# Mutating a minibinder against a VOC domain-containing protein

The target is a VOC domain-containing protein: MRRIALVTLVVDDYDAAIRFYTDALGFRLVEDTPRPDGSRWVVVEPGTGSGAALLLARAKDGAQRARVGDQTGGRVGFFLHTDDFARDHARMRAAGVTFLEEPRHEPYGSVAVFQDLYGNRWDLLQPAAPAPGPSGA

The starting minibinder: GYLSPEEIAERAKKTGEEFQAERAKSLLRKAAAKVPGISEEKEERFLEEVEKAKNVEEAVEVYEKHVLQ

A model of the two together, with the target as the first chain:
Amino acid sequence: MRRIALVTLVVDDYDAAIRFYTDALGFRLVEDTPRPDGSRWVVVEPGTGSGAALLLARAKDGAQRARVGDQTGGRVGFFLHTDDFARDHARMRAAGVTFLEEPRHEPYGSVAVFQDLYGNRWDLLQPAAPAPGPSGA
Amino acid sequence: GYLSPEEIAERAKKTGEEFQAERAKSLLRKAAAKVPGISEEKEERFLEEVEKAKNVEEAVEVYEKHVLQ
Repeated sequence: MRRIALVTLVVDDYDAAIRFYTDALGFRLVEDTPRPDGSRWVVVEPGTGSGAALLLARAKDGAQRARVGDQTGGRVGFFLHTDDFARDHARMRAAGVTFLEEPRHEPYGSVAVFQDLYGNRWDLLQPAAPAPGPSGA
Repeated sequence: GYLSPEEIAERAKKTGEEFQAERAKSLLRKAAAKVPGISEEKEERFLEEVEKAKNVEEAVEVYEKHVLQ
């Protein structure tokens, strides 16, 4: 079996990013280990480990700092699934998360685009209940 | 417990202000890096001082003092 285990997210400050992901988004801090070069190995995940986790990597130079908040050039680059859109949308708004639109309720689910601490665009999505298998079969 | 609507709003405002300060500092770091001819010493001084800023106003003041002068 193969899976994507980690996706790197470039950040300016480890501790501010940890607080945002844990306090505002409800993620779990999986690891925070100092490294010999002065960096830290920081991993957060949205839940019980069924999907990819995020490696929070502090920008080391000007080129990396330029990418903070802009990893995909303004495209939605991250997709957070939830089992309860209304609950998580309300919690994230109460924690100060910026949503770029009002919630939409589409045939495929409830969705709204939000920005993380640095401005990267994410979908918050509650997928619709699975449809019956292809009826044409 | 039960929080009043006013208490909920105040907590959300304070939390949002903290994240807005970090967001502002990130934007200012990127802006400083794009200033033509900025010295490495000047940019390093700015990066050290902006890290200490606790709100948007302080971060902007640090930028004005260390980058725009």

All structures and binding changes described here are computational predictions, not experimental observations.

## The middle of helix 2 and the target's Tyr118 region

Design 1. What happens when the starting binder, our first template, takes the helix 2 mutations Phe19 to Tyr and Arg23 to Gln?

Prediction: The pair is expected to hurt. In the template, Phe19 rests against target Arg19, Phe20, Ala24 and Leu117, while Arg23 hydrogen-bonds to target Gln115 and lies against Tyr118. The mutant cannot be placed reliably on the target. A hydroxyl may suit that largely nonpolar patch poorly, or glutamine may cover Tyr118 less well than arginine.

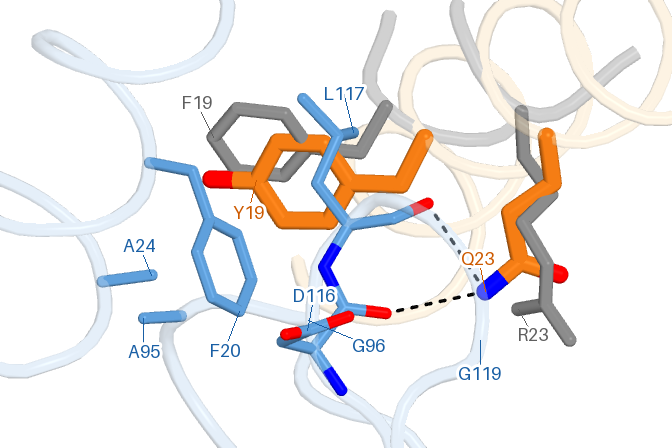
Phe19 to Tyr and Arg23 to Gln near target Phe20, Ala24 and Leu117, with old side chains gray, new ones orange and target residues blue. Each close-up shows one of several predicted models, with close polar atoms joined by dashes; a bond that most other predictions lack is treated as absent in the text.

Design 2. How does the binder fare with Arg23 to Trp and, in helix 3, Leu47 to Trp?

Prediction: It is expected to be a weaker binder. Leu47 only grazes target Arg65, so Arg23 has more to lose, namely its contacts with target Gln115 and Tyr118. No dependable binding geometry emerges, however, and either bulky ring could be responsible.

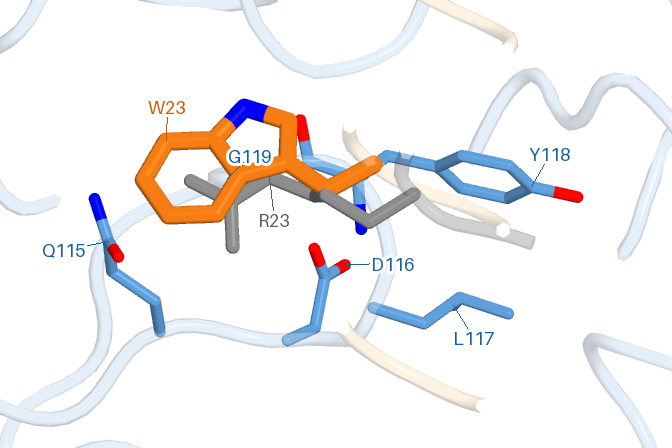
Arg23 to Trp beside target Gln115 and Tyr118.

Design 3. What follows from Glu22 to Gln together with Arg23 to Gln?

Prediction: The combination is predicted to be deleterious. Binder Glu22 leans on target Ala16 and Leu117 but sits near the like-charged Asp13. Glutamine should ease that repulsion, so any benefit appears outweighed, perhaps by the loss of Arg23. The mutant's own contacts are uncertain.

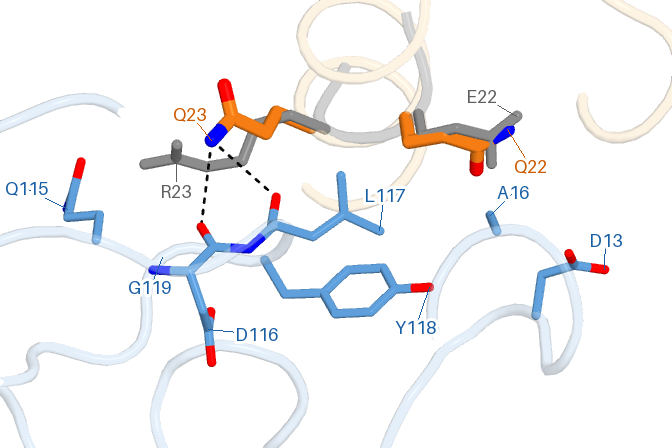
Glu22 to Gln and Arg23 to Gln near target Asp13, Ala16, Gln115 and Tyr118.

Design 4. What if Arg23 to Gln is paired with Ser26 to Val, one helical turn along?

Prediction: These mutations are expected to hurt. Binder Ser26 hydrogen-bonds to target Asp12 and touches Tyr118, and valine has no hydroxyl to make that bond. Again the complex is poorly defined. Every design so far replaces Arg23, which suggests that it matters, although none changes it alone.

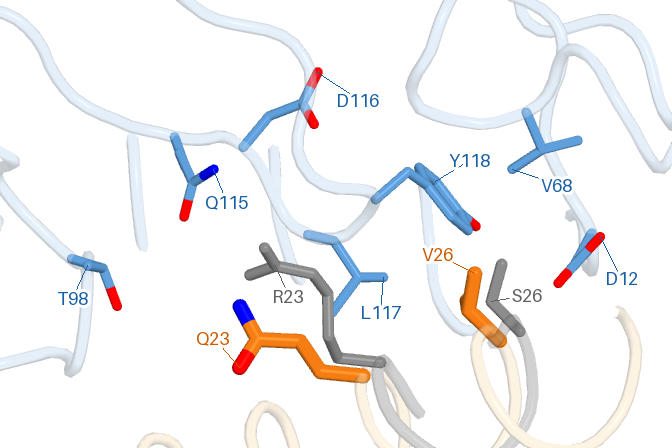
Arg23 to Gln and Ser26 to Val near target Asp12, Gln115 and Tyr118.

## From the binder's loop to the target's Arg65 helix

Design 5. What is the effect of Thr15 to Met, in the loop before helix 2, with Ala33 to Leu, late in that helix?

Prediction: The pair is predicted to be beneficial. Ala33 has no lasting contact, whereas Leu33 reaches Gly62, Arg65 and Ala66 on a target helix. Met15 keeps threonine's contact with target Ala95 and adds target Asp23. Binder Glu22 also gains a hydrogen bond to target Tyr118. The longer nonpolar side chains plausibly bury more surface at both ends of the interface, though their contributions cannot be separated. This design becomes the template.

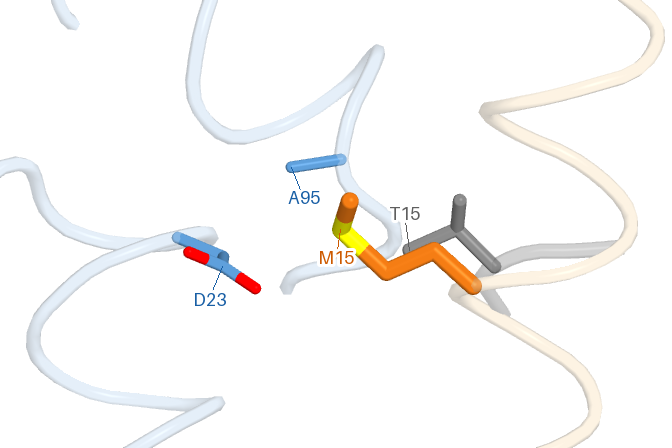
Thr15 to Met beside target Asp23 and Ala95.

Design 6. How does the new template respond to Glu22 to Arg and, in helix 3, Glu43 to Tyr?

Prediction: The result is expected to be a much weaker binder. Glu22 lies against target Ala16, Leu117 and Tyr118 and hydrogen-bonds to the last, while Glu43 forms a salt bridge with target Arg65. The mutant has no trustworthy placement. Arginine might seem suited to the target's nearby aspartates, but it cannot accept a hydrogen bond as glutamate does and may be too long here. Tyrosine also gives up the salt bridge.

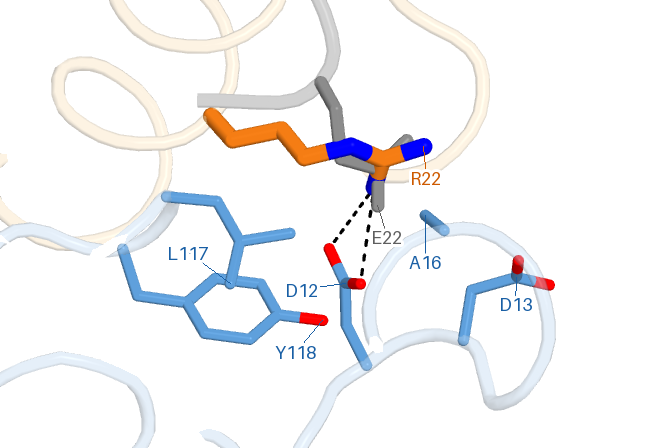
Glu22 to Arg among target Asp12, Asp13, Ala16, Leu117 and Tyr118.

Design 7. What do Ala12 to Met in helix 1 and Lys30 to Trp in helix 2 do?

Prediction: They are predicted to be strongly deleterious. Binder Ala12 merely brushes target Ala94, but Lys30 runs along target Arg65 and Ala66 and hydrogen-bonds to the backbone of Val68. A rigid indole probably cannot copy that flexible reach, although the mutant complex is too uncertain to show this.

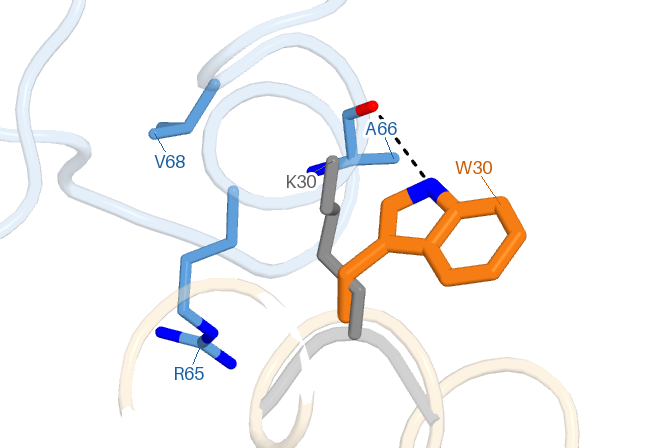
Lys30 to Trp beside target Arg65, Ala66 and Val68.

Design 8. What comes of Ala12 to Ser with Glu43 to Asn?

Prediction: The pair is predicted to be neutral. Ser12 stays peripheral, skimming target Ala94 and Ala95. Asn43 loses the salt bridge to target Arg65 and finds no steady partner, while binder Glu22 now lies near target Asp12. The bridge appears dispensable, perhaps because water competes for these charges, so its loss alone is unlikely to explain design 6.

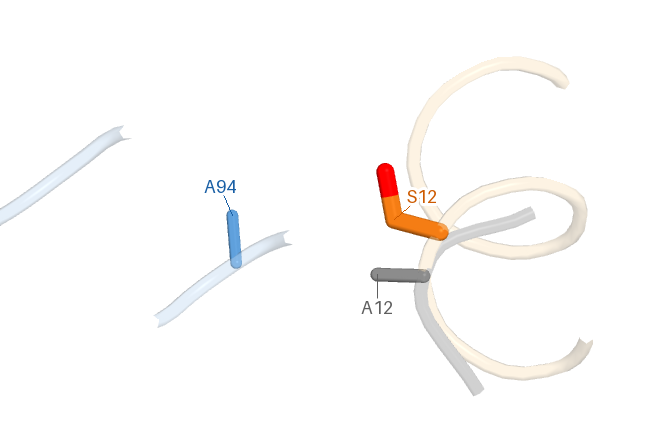
Ala12 to Ser beside target Ala94.

Design 9. How do Lys30 to Ile and Leu33 to Met compare with the template?

Prediction: They are expected to hurt badly. Both template residues lie against target Arg65 and Ala66, and without them no convincing complex forms in the model. Isoleucine cannot supply lysine's hydrogen bond to the backbone of target Val68, a possible cause shared with design 7. Methionine may also fit less well than leucine.

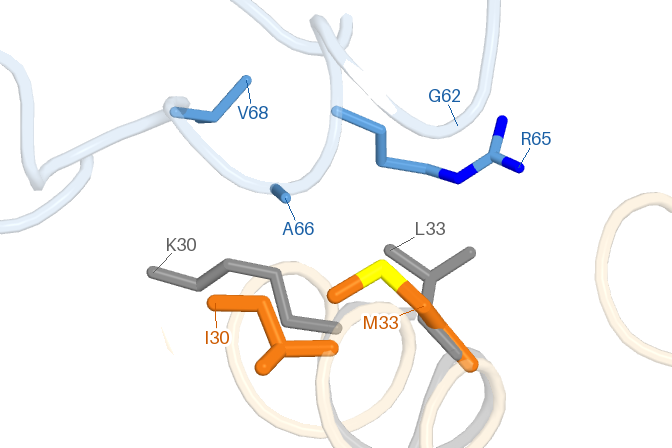
Lys30 to Ile and Leu33 to Met, overlaid on the template's pose, near target Gly62, Arg65, Ala66 and Val68.

Design 10. What about Arg11 to Leu in helix 1 and Met15 to Phe in the loop?

Prediction: Binding is expected to stay about the same. Position 11 has no steady contact before or after. Phe15 trades methionine's packing against target Asp23 and Ala95 for glancing contacts with Gly96, Thr98, Gln115, Asp116 and Leu117. The loop seems able to accommodate a large nonpolar residue in more than one way. The template keeps Arg11 and Met15.

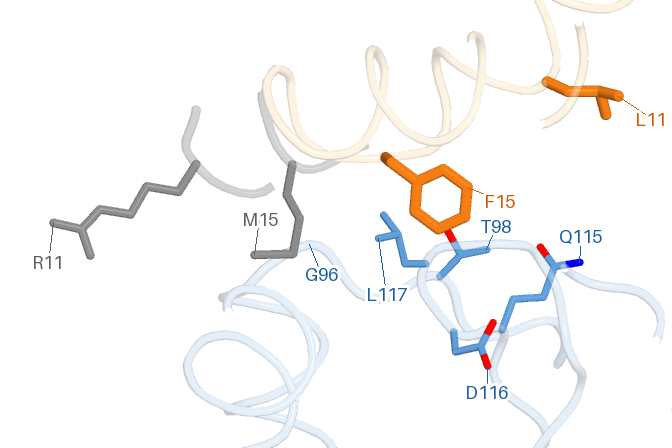
Arg11 to Leu and Met15 to Phe, with the old binder overlaid on the new pose, and target Gly96, Thr98 and Leu117.

## Along the binding face of helix 2

Design 11. What results from Glu22 to Leu and Arg23 to Pro?

Prediction: This is expected to be a far weaker binder. In the current template, both residues touch target Tyr118 and hydrogen-bond to it, Arg23 through the tyrosine's backbone. Neither new side chain can make such bonds. Proline also lacks a backbone amide hydrogen and may distort helix 2, though no reliable complex is available to confirm it.

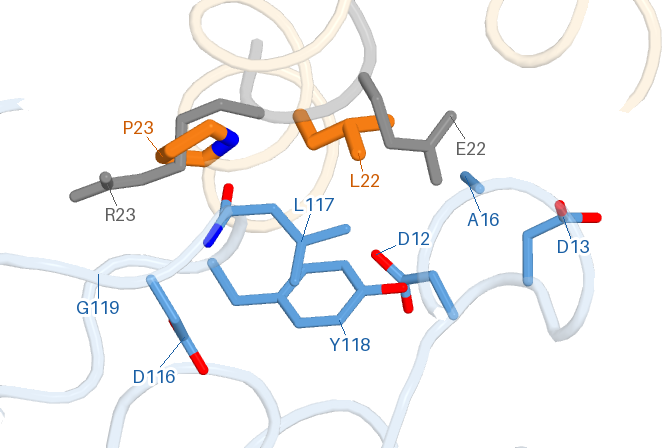
Glu22 to Leu and Arg23 to Pro near target Ala16, Leu117 and Tyr118.

Design 12. Where does Ala12 to Ser with Leu33 to Ile leave the binder?

Prediction: These mutations are predicted to be neutral. Ser12 grazes target Ala94 as alanine does. Ile33 meets the same target residues as leucine, Gly62, Arg65 and Ala66, but more lightly. This patch apparently tolerates some variation in aliphatic shape. Neither mutation is carried forward.

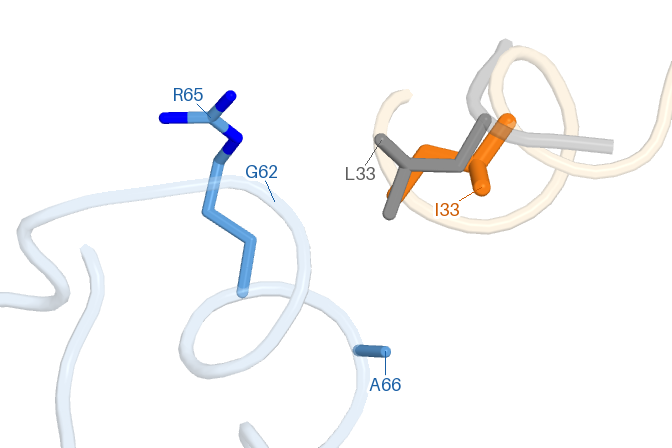
Leu33 to Ile beside target Gly62, Arg65 and Ala66.

Design 13. What happens with Lys30 to Glu and Leu47 to Arg?

Prediction: The pair is predicted to be highly deleterious, and its placement is uncertain. Unlike Lys30, glutamate cannot donate a hydrogen bond to the backbone of target Val68. Arg47 also puts a positive charge where leucine skims target Arg65. Either could cost, but three chemically different replacements of Lys30 now accompany large predicted losses.

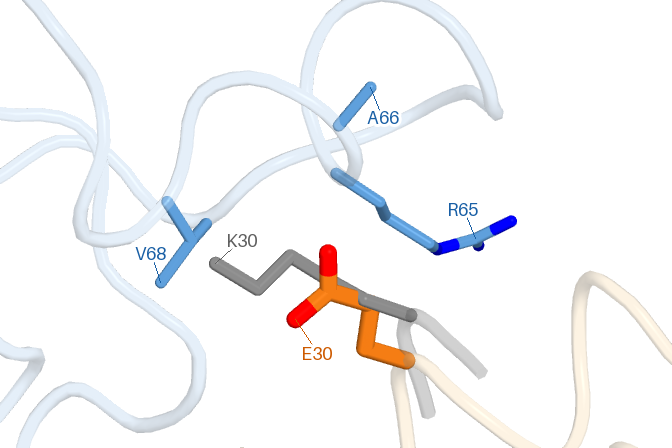
Lys30 to Glu near target Arg65, Ala66 and Val68.

Design 14. How does the binder take Phe19 to Arg and Leu33 to Glu?

Prediction: Together they are expected to hurt severely. Phe19 covers target Phe20, Ala24 and Leu117, and Leu33 covers target Gly62, Arg65 and Ala66. Burying charges at these sites would probably mean shedding water for little return. The mutant yields no credible pose, so nothing suggests that Glu33 compensates by pairing with target Arg65.

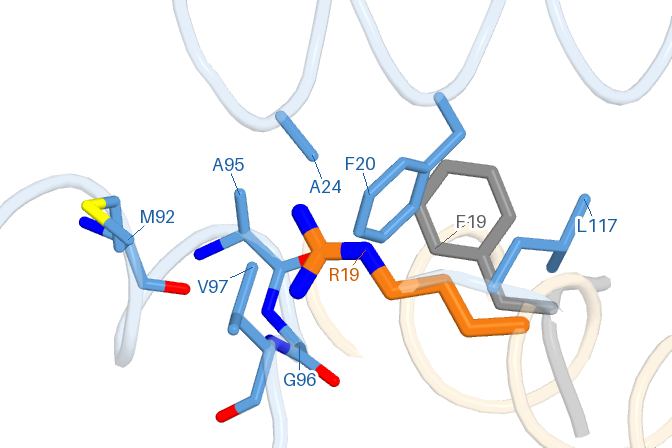
Phe19 to Arg, overlaid on the template's pose, near target Phe20, Ala24 and Leu117.

Design 15. What is the outcome of Ser26 to Asp with Arg29 to Ser?

Prediction: A much weaker binder is expected. In the template, target Asp12 receives a hydrogen bond from Ser26 and a salt bridge from Arg29, which also rests on target Arg65. The mutations remove the positive partner and bring in a negative neighbor. Repulsion is a reasonable inference, though the new contacts are unresolved.

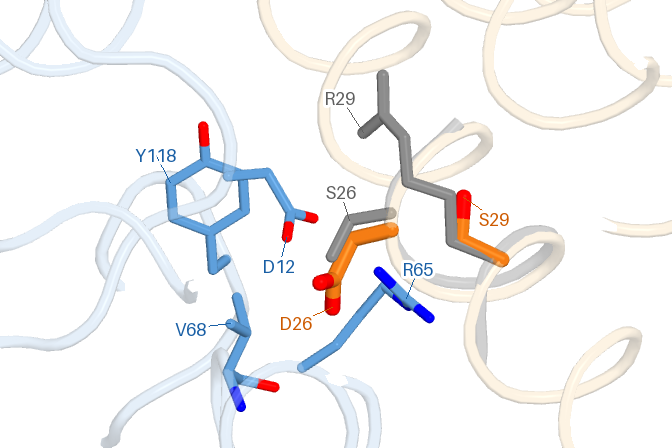
Ser26 to Asp and Arg29 to Ser, overlaid on the template's pose, near target Asp12, Arg65 and Tyr118.

## Around the junction of helices 1 and 2

Design 16. What do Glu22 to Val and Arg23 to Tyr bring?

Prediction: The combination is predicted to be deleterious. Val22 still touches target Ala16, Leu117 and Tyr118 but loses the hydrogen bond to Tyr118. Tyr23 lies against target Tyr118 and Gly119 and bonds to Gln115 instead of the Tyr118 backbone. Elsewhere, binder Met15 moves from target Ala95 to Leu117, and backbone hydrogen bonds link binder Lys14 to target Thr98 and binder Gly16 to target Gly96. The lost bonds may outweigh these gains, but the contacts do not clearly explain the result.

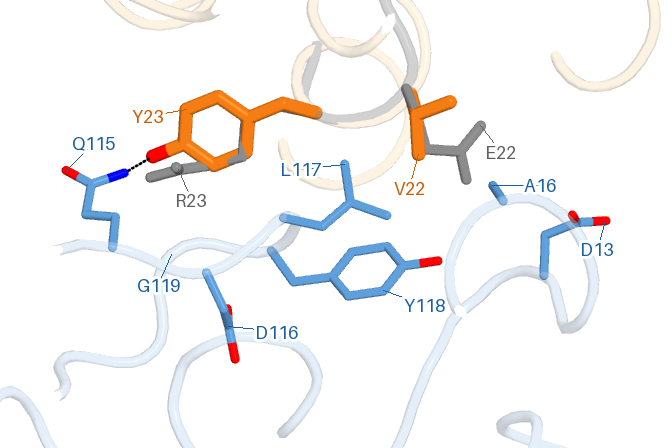
Glu22 to Val and Arg23 to Tyr near target Ala16, Gln115, Leu117 and Tyr118.

Design 17. What follows from Glu10 to Lys and Lys14 to Gly, both in helix 1?

Prediction: This design is expected to be a much stronger binder. Position 10 has no steady target contact in either form, and Gly14 only brushes target Thr98, where Lys14 had no lasting partner. Next door, binder Met15 shifts from target Ala95 to Leu117, and binder Gly16 forms a backbone-to-backbone hydrogen bond with target Gly96. Binder Phe19 loses touch with target Arg19, and Glu22 comes near target Asp12.

Glycine allows backbone angles that other residues resist, so it may help the loop settle against the target. Yet design 16 makes the same loop contacts without an overall benefit, and Lys10 could contribute through charge or helix stability. Neither mutation can take sole credit, and both are kept.

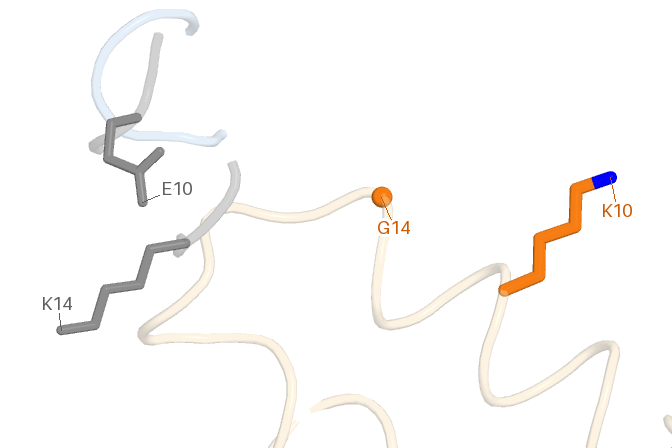
Glu10 to Lys and Lys14 to Gly, with the old binder overlaid on the new pose and no target residue close enough to draw.

## What the target wants from a binder

Design 17 is the best overall and is predicted to bind far more strongly than the start. It carries Glu10 to Lys, Lys14 to Gly, Thr15 to Met and Ala33 to Leu, and its interface is modelled with confidence.

Its sequence: GYLSPEEIAKRAKGMGEEFQAERAKSLLRKAALKVPGISEEKEERFLEEVEKAKNVEEAVEVYEKHVLQ

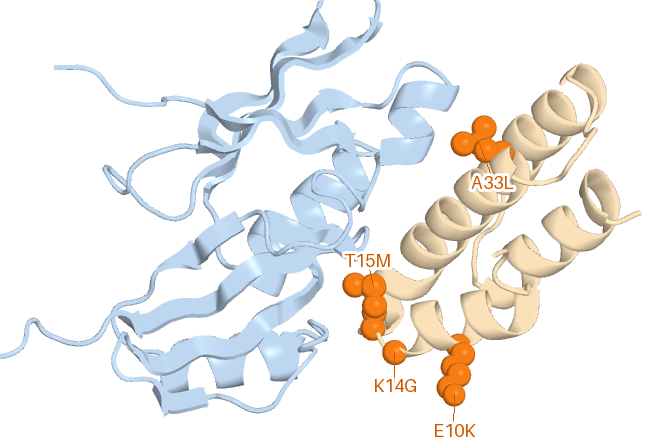
The whole final complex, with the target pale blue, the binder pale orange and side chains that differ from the start as orange spheres.

The predictions favor an interface carried by helix 2, with nonpolar side chains toward each end: Phe19 against target Phe20, Ala24 and Leu117, and leucine or isoleucine at binder position 33 against target Gly62, Arg65 and Ala66. Between them they favor side chains that combine packing with polar character. Glu22 and Arg23 meet target Tyr118, the small hydroxyl-bearing Ser26 and positive Arg29 engage target Asp12, and the long, flexible Lys30 reaches the backbone of target Val68.

Around the loop, they favor methionine or phenylalanine at binder position 15, and Gly14 together with Lys10. Binder positions 11, 12 and 43 appear more forgiving.

They disfavor designs that put charge at binder positions 19 and 33, place an acid at 26 while removing Arg29, insert proline into helix 2, or replace Glu22, Arg23 or Lys30. Because every design changes two residues, each single-position preference remains an inference.